# Fitting a minibinder to a Sel1 repeat protein

An asparagine stands out on the surface of this Sel1 repeat family protein from a Verrucomicrobiota bacterium, a polar side chain flanked by leucines and a phenylalanine. Our 64-residue minibinder lays two helices across the surrounding site. Every structure and binding outcome here is a prediction, with no measured affinity behind it.

Target: MNKTWYRKLFRHDEASDSARAKSDSSSVDAETQFALAVNYDIGAGEAQDDTKAANWYRKSAERGYALAQFNLALMYDHGQGVAKDQAEAAKWFLKAADQGDAGAQFQMGKRCQRDSFDVSKDNAGEARIEAFKWFNLAAEQGYKDSETHLERVNLLLTQEQLDEGQRRSAAFATRLKRG

Starting binder: MRELPEIRQRQLDAVKKVLAYLLAQKGAVDEEIIERFLDRYPPNEESARRLLSEVKEMAKRNSR

Folding the sequences together gives this model.
Amino acid sequence: MNKTWYRKLFRHDEASDSARAKSDSSSVDAETQFALAVNYDIGAGEAQDDTKAANWYRKSAERGYALAQFNLALMYDHGQGVAKDQAEAAKWFLKAADQGDAGAQFQMGKRCQRDSFDVSKDNAGEARIEAFKWFNLAAEQGYKDSETHLERVNLLLTQEQLDEGQRRSAAFATRLKRG
Amino acid sequence: MRELPEIRQRQLDAVKKVLAYLLAQKGAVDEEIIERFLDRYPPNEESARRLLSEVKEMAKRNSR
């Protein structure tokens, strides 16, 4: 097996094979770390390892790679390779969503929507506005089911809340284009 | 006009590259697992099947 296959996917660097032999974590970039994580996440038989997948996703996510942040959040959400942890899941979903990851934006919308129905919380209106914002951003990227969820949240908004959700979405999209 | 936003398109391209390489290696993964993984990015089965088709074409080119 070629132990450096993942380095060929994103960069053509002739020194990579030698570096691989010395170290396998801190010397690789975030895209390569993501590829390693995917290999462990979905590899066949002995290659599959949820704990190693989570560890490589985390290294890539800590460097700001949005795809890794999204997948790490899913692993915390489901308890795959790590203990189930909704707070960690929410943290990583938010980081990916802030970078424009549509799946993470959809997940943030669902979390805000759930919060809006939690009678123990005293900010249902704010949660609905935030759910609208996130679903609207995901829907603009064509992420399926986002439009359906957006329509459902919209039915619960006052006109003033709808205007605010639209304003927040537009401001977010403007900031993202600048970045 | 039906193109994905540039951010999402770059992310999908990165995912497809990784999956195509894994699919091209004998016994590394199978198509069913790849299709299930693709469900994380496209929201429905039709989109995942289309992405899987693209990954398979990329894998053929990589296995040469």

Each round mutates the parent, the best binder so far, and is judged against it.

## 1. What does L19I/V29L/P43G do?

Predicted binding is sharply reduced. In the parent, L19 on helix 1 grazes target V38 and I42, while loop residues V29 and P43 rest against target I42 and Y143/K144, respectively. The variant has no reliable placement. Altered hydrophobic shapes or a looser loop could be responsible, but their effects cannot be separated.

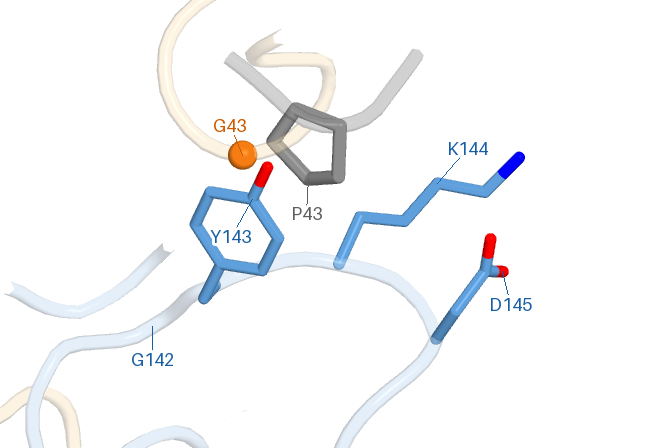
P43G near target Y143 and K144, with the old side chain gray, the new one orange and target residues blue. These views use one predicted model apiece and draw its polar contacts as dashes; a bond that most other predictions lack is treated as absent in the text.

## 2. Can lysine stand in for arginine in R8K?

The variant underperforms badly in silico. R8, on helix 1, lies against target Q141 and hydrogen-bonds to its backbone; with lysine, no dependable complex emerges. Since both are positive, arginine's longer reach and flat guanidinium group probably matter beyond charge.

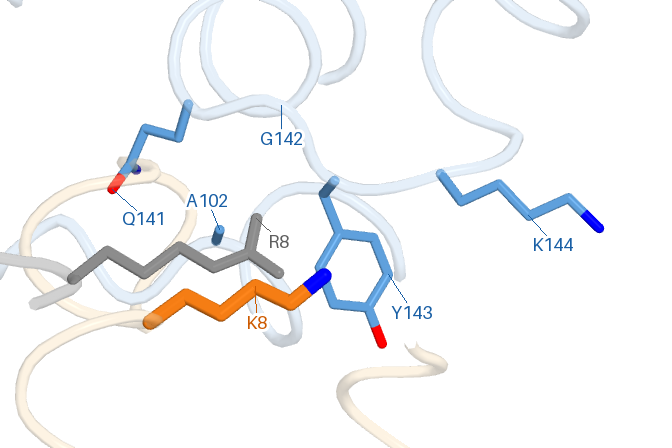
R8K beside target Q141 and G142.

## 3. How does Q11H/A28S/R40I fare?

Predicted binding falls steeply. Q11 on helix 1 touches target L67, and loop residue A28 pairs its backbone with target A44. R40 on helix 2 forms a salt bridge with target D41, hydrogen-bonds to N71, the central asparagine, and packs against L74. Isoleucine cannot supply those polar side-chain interactions, making it a plausible culprit, though it is not tested alone and the variant's placement is uncertain.

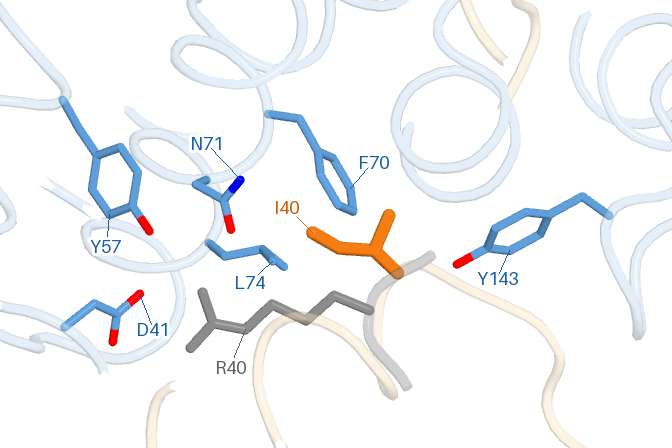
R40I among target D41, N71 and L74.

## 4. What follows from V18I/Y41F/N44K?

This combination underperforms by a wide margin in silico. V18 on helix 1 nestles among target F10, F34, A35 and V38, where isoleucine may be crowded. Y41 on helix 2 covers target L67 and F70 and hydrogen-bonds to N71 through a hydroxyl that phenylalanine lacks. Loop residue N44 has no lasting contact. No trustworthy arrangement emerges to tell these changes apart.

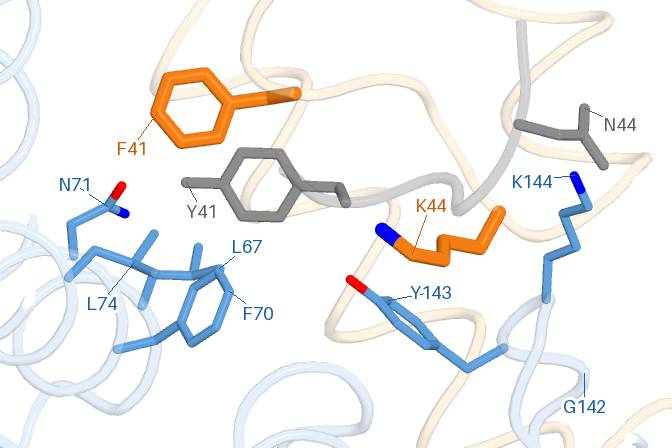
Y41F/N44K near target F70, N71 and K144.

## 5. Does E3T make a difference?

Predicted binding is improved, and E3T is carried forward. Neither side chain at this N-terminal loop position holds on to the target. Elsewhere, binder R2 gains a hydrogen bond to the backbone of target G179, binder L4 reaches target G100, and binder D39 forms a salt bridge with target K144. The benefit seems indirect, perhaps from how the start of helix 1 settles.

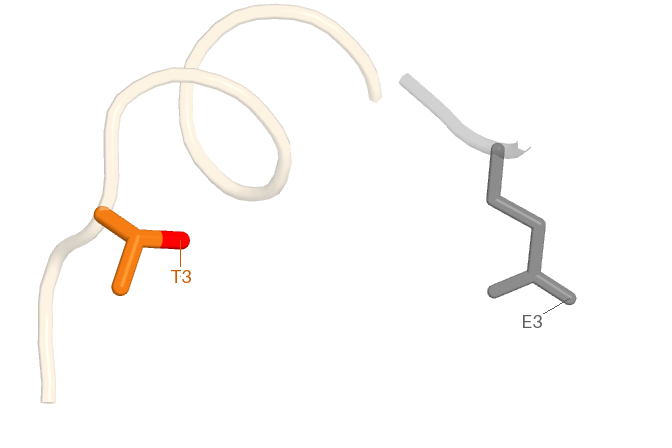
E3T, with no target residue close enough to draw.

## 6. What about R8L/Q25L/P42G?

The variant falls far short of the parent in silico. On helix 1, R8 leans on target Q141 and Q25 on target M1; loop residue P42 skims target Y143 and K144. No convincing complex remains. Round 2 makes the loss of arginine a reasonable suspect, without clearing the other mutations.

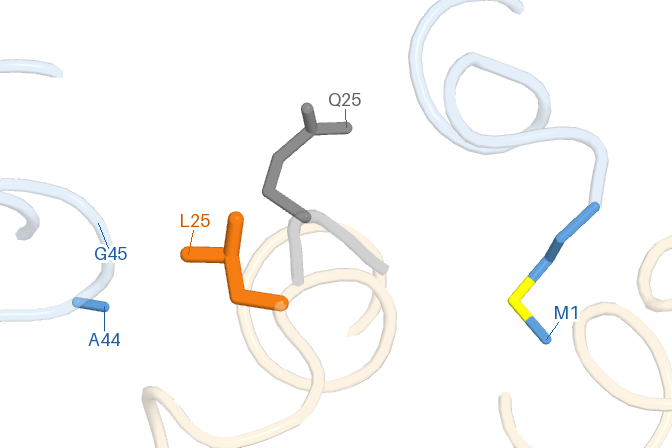
Q25L near target M1, A44 and G45.

## 7. How does the site respond to L4M?

Predicted binding is greatly reduced. L4, at the start of helix 1, fits among target G100, L137, Q141 and L176. Methionine is also hydrophobic, yet the variant finds no reliable position. This hollow may prefer a compact, branched side chain to a long, flexible one.

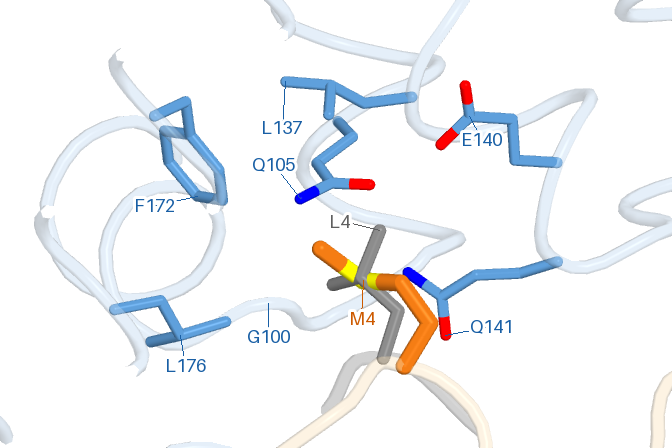
L4M among target G100, L137, Q141 and L176.

## 8. What happens with P43L?

It underperforms heavily in silico. Proline in this loop only brushes target G142 and K144, and leucine only brushes K144, but the whole binder shifts. Binder L22, A28 and V29 lose their contacts with target V38, A44 and I42, respectively. New contacts from binder I33, R36 and P42 apparently do not compensate. Proline may matter mainly for shaping the loop.

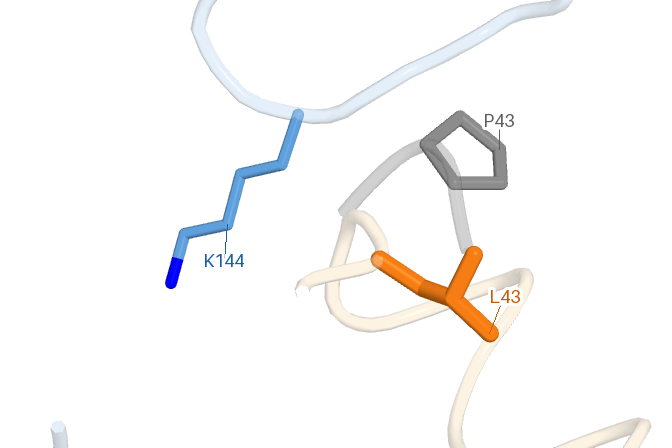
P43L beside target K144.

## 9. Where does P5Q lead?

Predicted binding is essentially unchanged, so the parent stays. P5 on helix 1 has no persistent contact in this parent, and glutamine merely grazes target E140. Binder K17 gains contact with target L9, while binder R2 loses its bond to target G179. Position 5 appears peripheral.

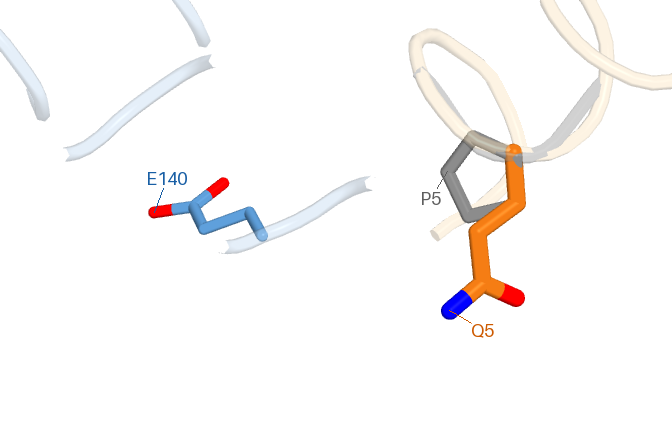
P5Q near target E140.

## 10. What is the effect of Y21F?

The variant roughly matches the parent in silico and is not kept. Y21 on helix 1 lies against target W5 and L9, whereas phenylalanine finds no stable partner. Binder R2 again loses its bond to target G179. These contacts seem to contribute little.

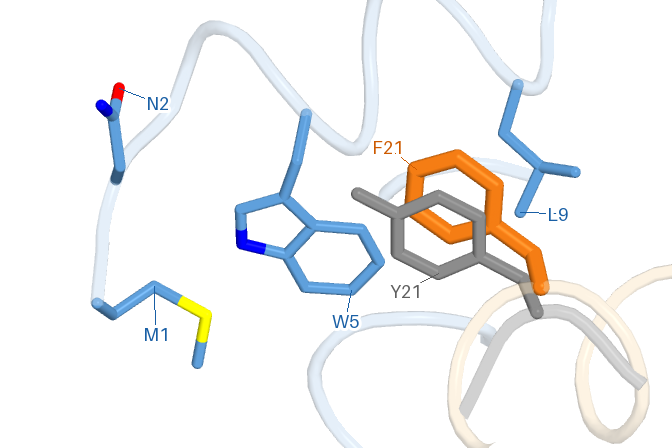
Y21F near target W5 and L9.

## 11. How does Q11K/V29E/P43L compare?

Predicted binding is much reduced, with no credible complex. Q11 on helix 1 touches target L67 and, in this parent, hydrogen-bonds to D101. Lysine might suit that acid but fit the neighboring leucine poorly. V29E puts a charge on the loop beside hydrophobic target I42. P43L already causes a large drop alone, so the other mutations cannot be judged.

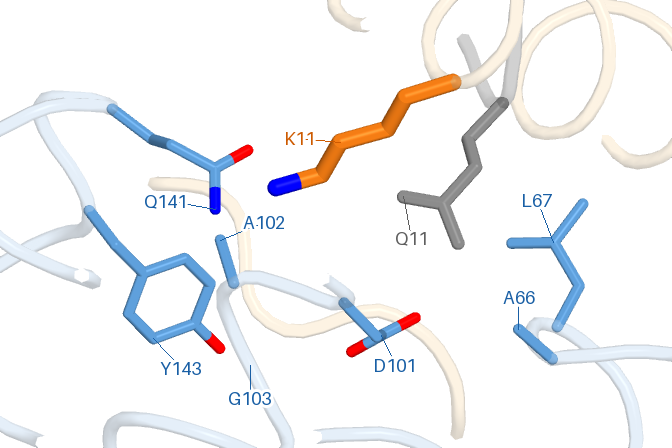
Q11K near target L67 and D101.

## 12. What comes of K17R/E32S/P42G?

The variant outperforms the parent in silico and takes its place. On helix 1, K17 only skims target L9, whereas R17 forms a salt bridge with target E31. Position 32 on helix 2 has no steady partner before or after. In the loop, proline's glancing contacts give way to a backbone hydrogen bond between G42 and target K144, plausibly helped by glycine's flexibility and free amide hydrogen.

The binder also shifts: its Y21 moves from target W5 and L9 to Y6 and F10, its K26 reaches target A44, and its R2 releases target G179. The credit belongs to the mutations as a set.

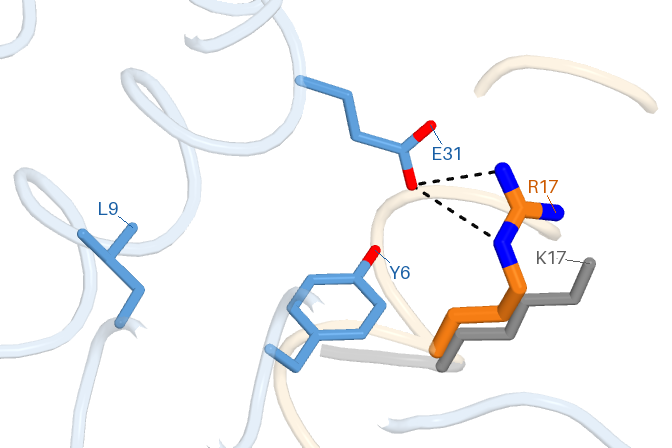
K17R near target Y6, L9 and E31.

## 13. What does Y21F do in this parent?

Predicted binding is about the same, and tyrosine stays. Y21 now hydrogen-bonds to the backbone of target Y6 and R7 and packs against both, as well as F10. Phenylalanine cannot make those bonds and settles against target K3 and Y6. As in round 10, the hydroxyl looks dispensable.

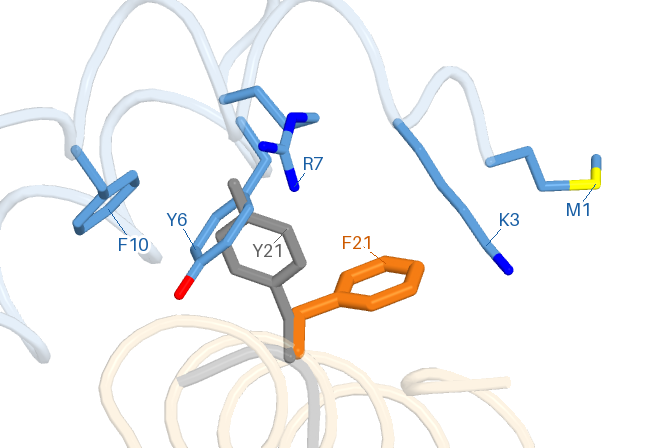
Y21F near target K3, Y6, R7 and F10.

## 14. How does I7M/K26S/R40V turn out?

It underperforms severely in silico. On helix 1, I7 sits against target G100 and L176, while methionine only grazes Q99 and L176. Shortening K26 to serine keeps target A44 but gives up G45. V40 on helix 2 retains the backbone bond to target Y143 and touches F70, but loses arginine's contacts with D41, N71 and L74.

The binder shifts, loosening L4 and breaking R8's bond to target Q141, although its P43 gains a backbone bond with target K144. Round 3 also points toward R40, but neither round isolates it.

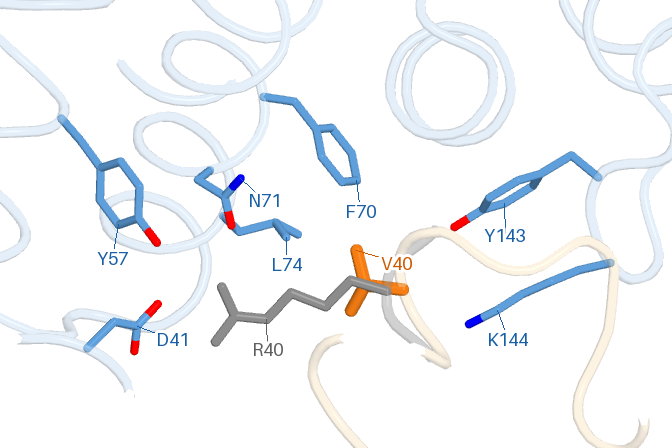
R40V among target D41, F70, N71 and Y143.

## 15. What does L4M do in this parent?

Predicted binding is reduced, though less drastically than in round 7. Methionine keeps target G100, Q141 and L176 but loses leucine's contacts with L137 and E140. Farther along helix 1, Y21 leaves target Y6 and F10 for L9, and K26 leaves target A44. A poorer fit at one end may unsettle the whole helix.

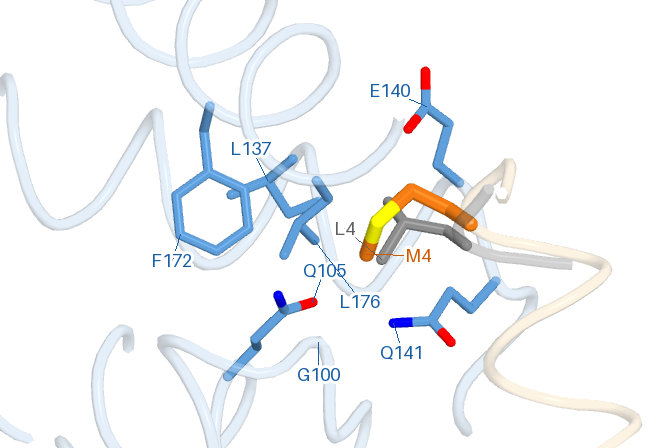
L4M among target G100, L137, E140 and L176.

## 16. What results from L4M/L22K/K26Y?

The variant performs far below the parent in silico and has no dependable placement. All these mutations lie on helix 1. Beyond the known cost of L4M, L22K brings a charge into a largely hydrophobic patch of target F10, V38, N39 and A44. K26Y puts a bulky ring beside target A44 and G45. Either could add to the loss.

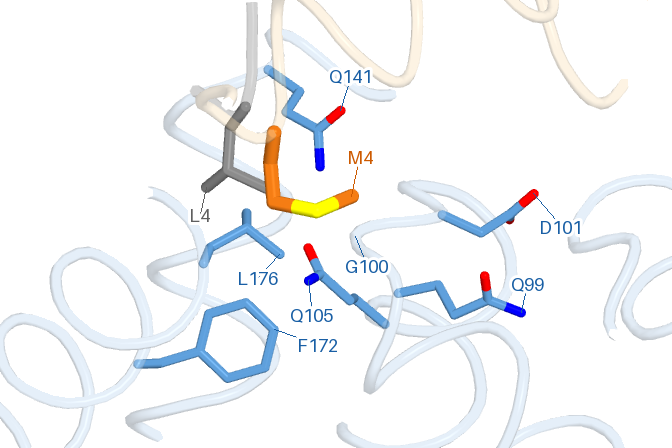
L4M near target G100, Q141 and L176.

## What this target wants

The best design comes from round 12. It carries E3T/K17R/E32S/P42G, and its predicted binding is much improved over the start, with a confidently modelled interface.

Final binder: MRTLPEIRQRQLDAVKRVLAYLLAQKGAVDESIIERFLDRYGPNEESARRLLSEVKEMAKRNSR

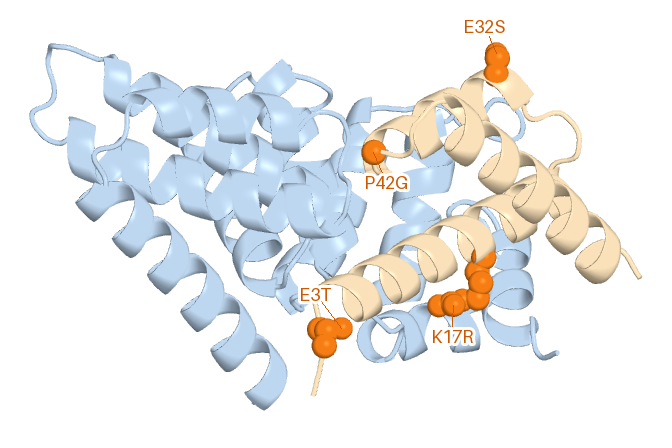
The final complex, with the target pale blue, the binder pale orange and side chains that differ from the start as orange spheres.

Single mutations give the firmest guidance. The predictions favor branched leucine at binder position 4 against target L137 and L176, arginine at 8 beside target Q141, and proline at 43. They disfavor methionine, lysine and leucine at those respective positions. Threonine is preferred to glutamate at 3, while position 5 tolerates glutamine and position 21 either tyrosine or phenylalanine.

The remaining advice rests on modelled contacts and combined mutations. Around target N71, the predictions favor binder R40, which also pairs with target D41, and Y41, which joins a hydrogen bond to aromatic packing. Binder I7, V15, V18, L22, V29, I33 and F37 supply hydrophobic contact. Binder Q11, R17 and D39 meet target D101, E31 and K144, respectively, and binder G42 offers its backbone to K144. The models argue for keeping charges out of the hydrophobic patches, preserving the polar ends of R40 and Y41, and treating even conservative swaps with caution where the fit is close.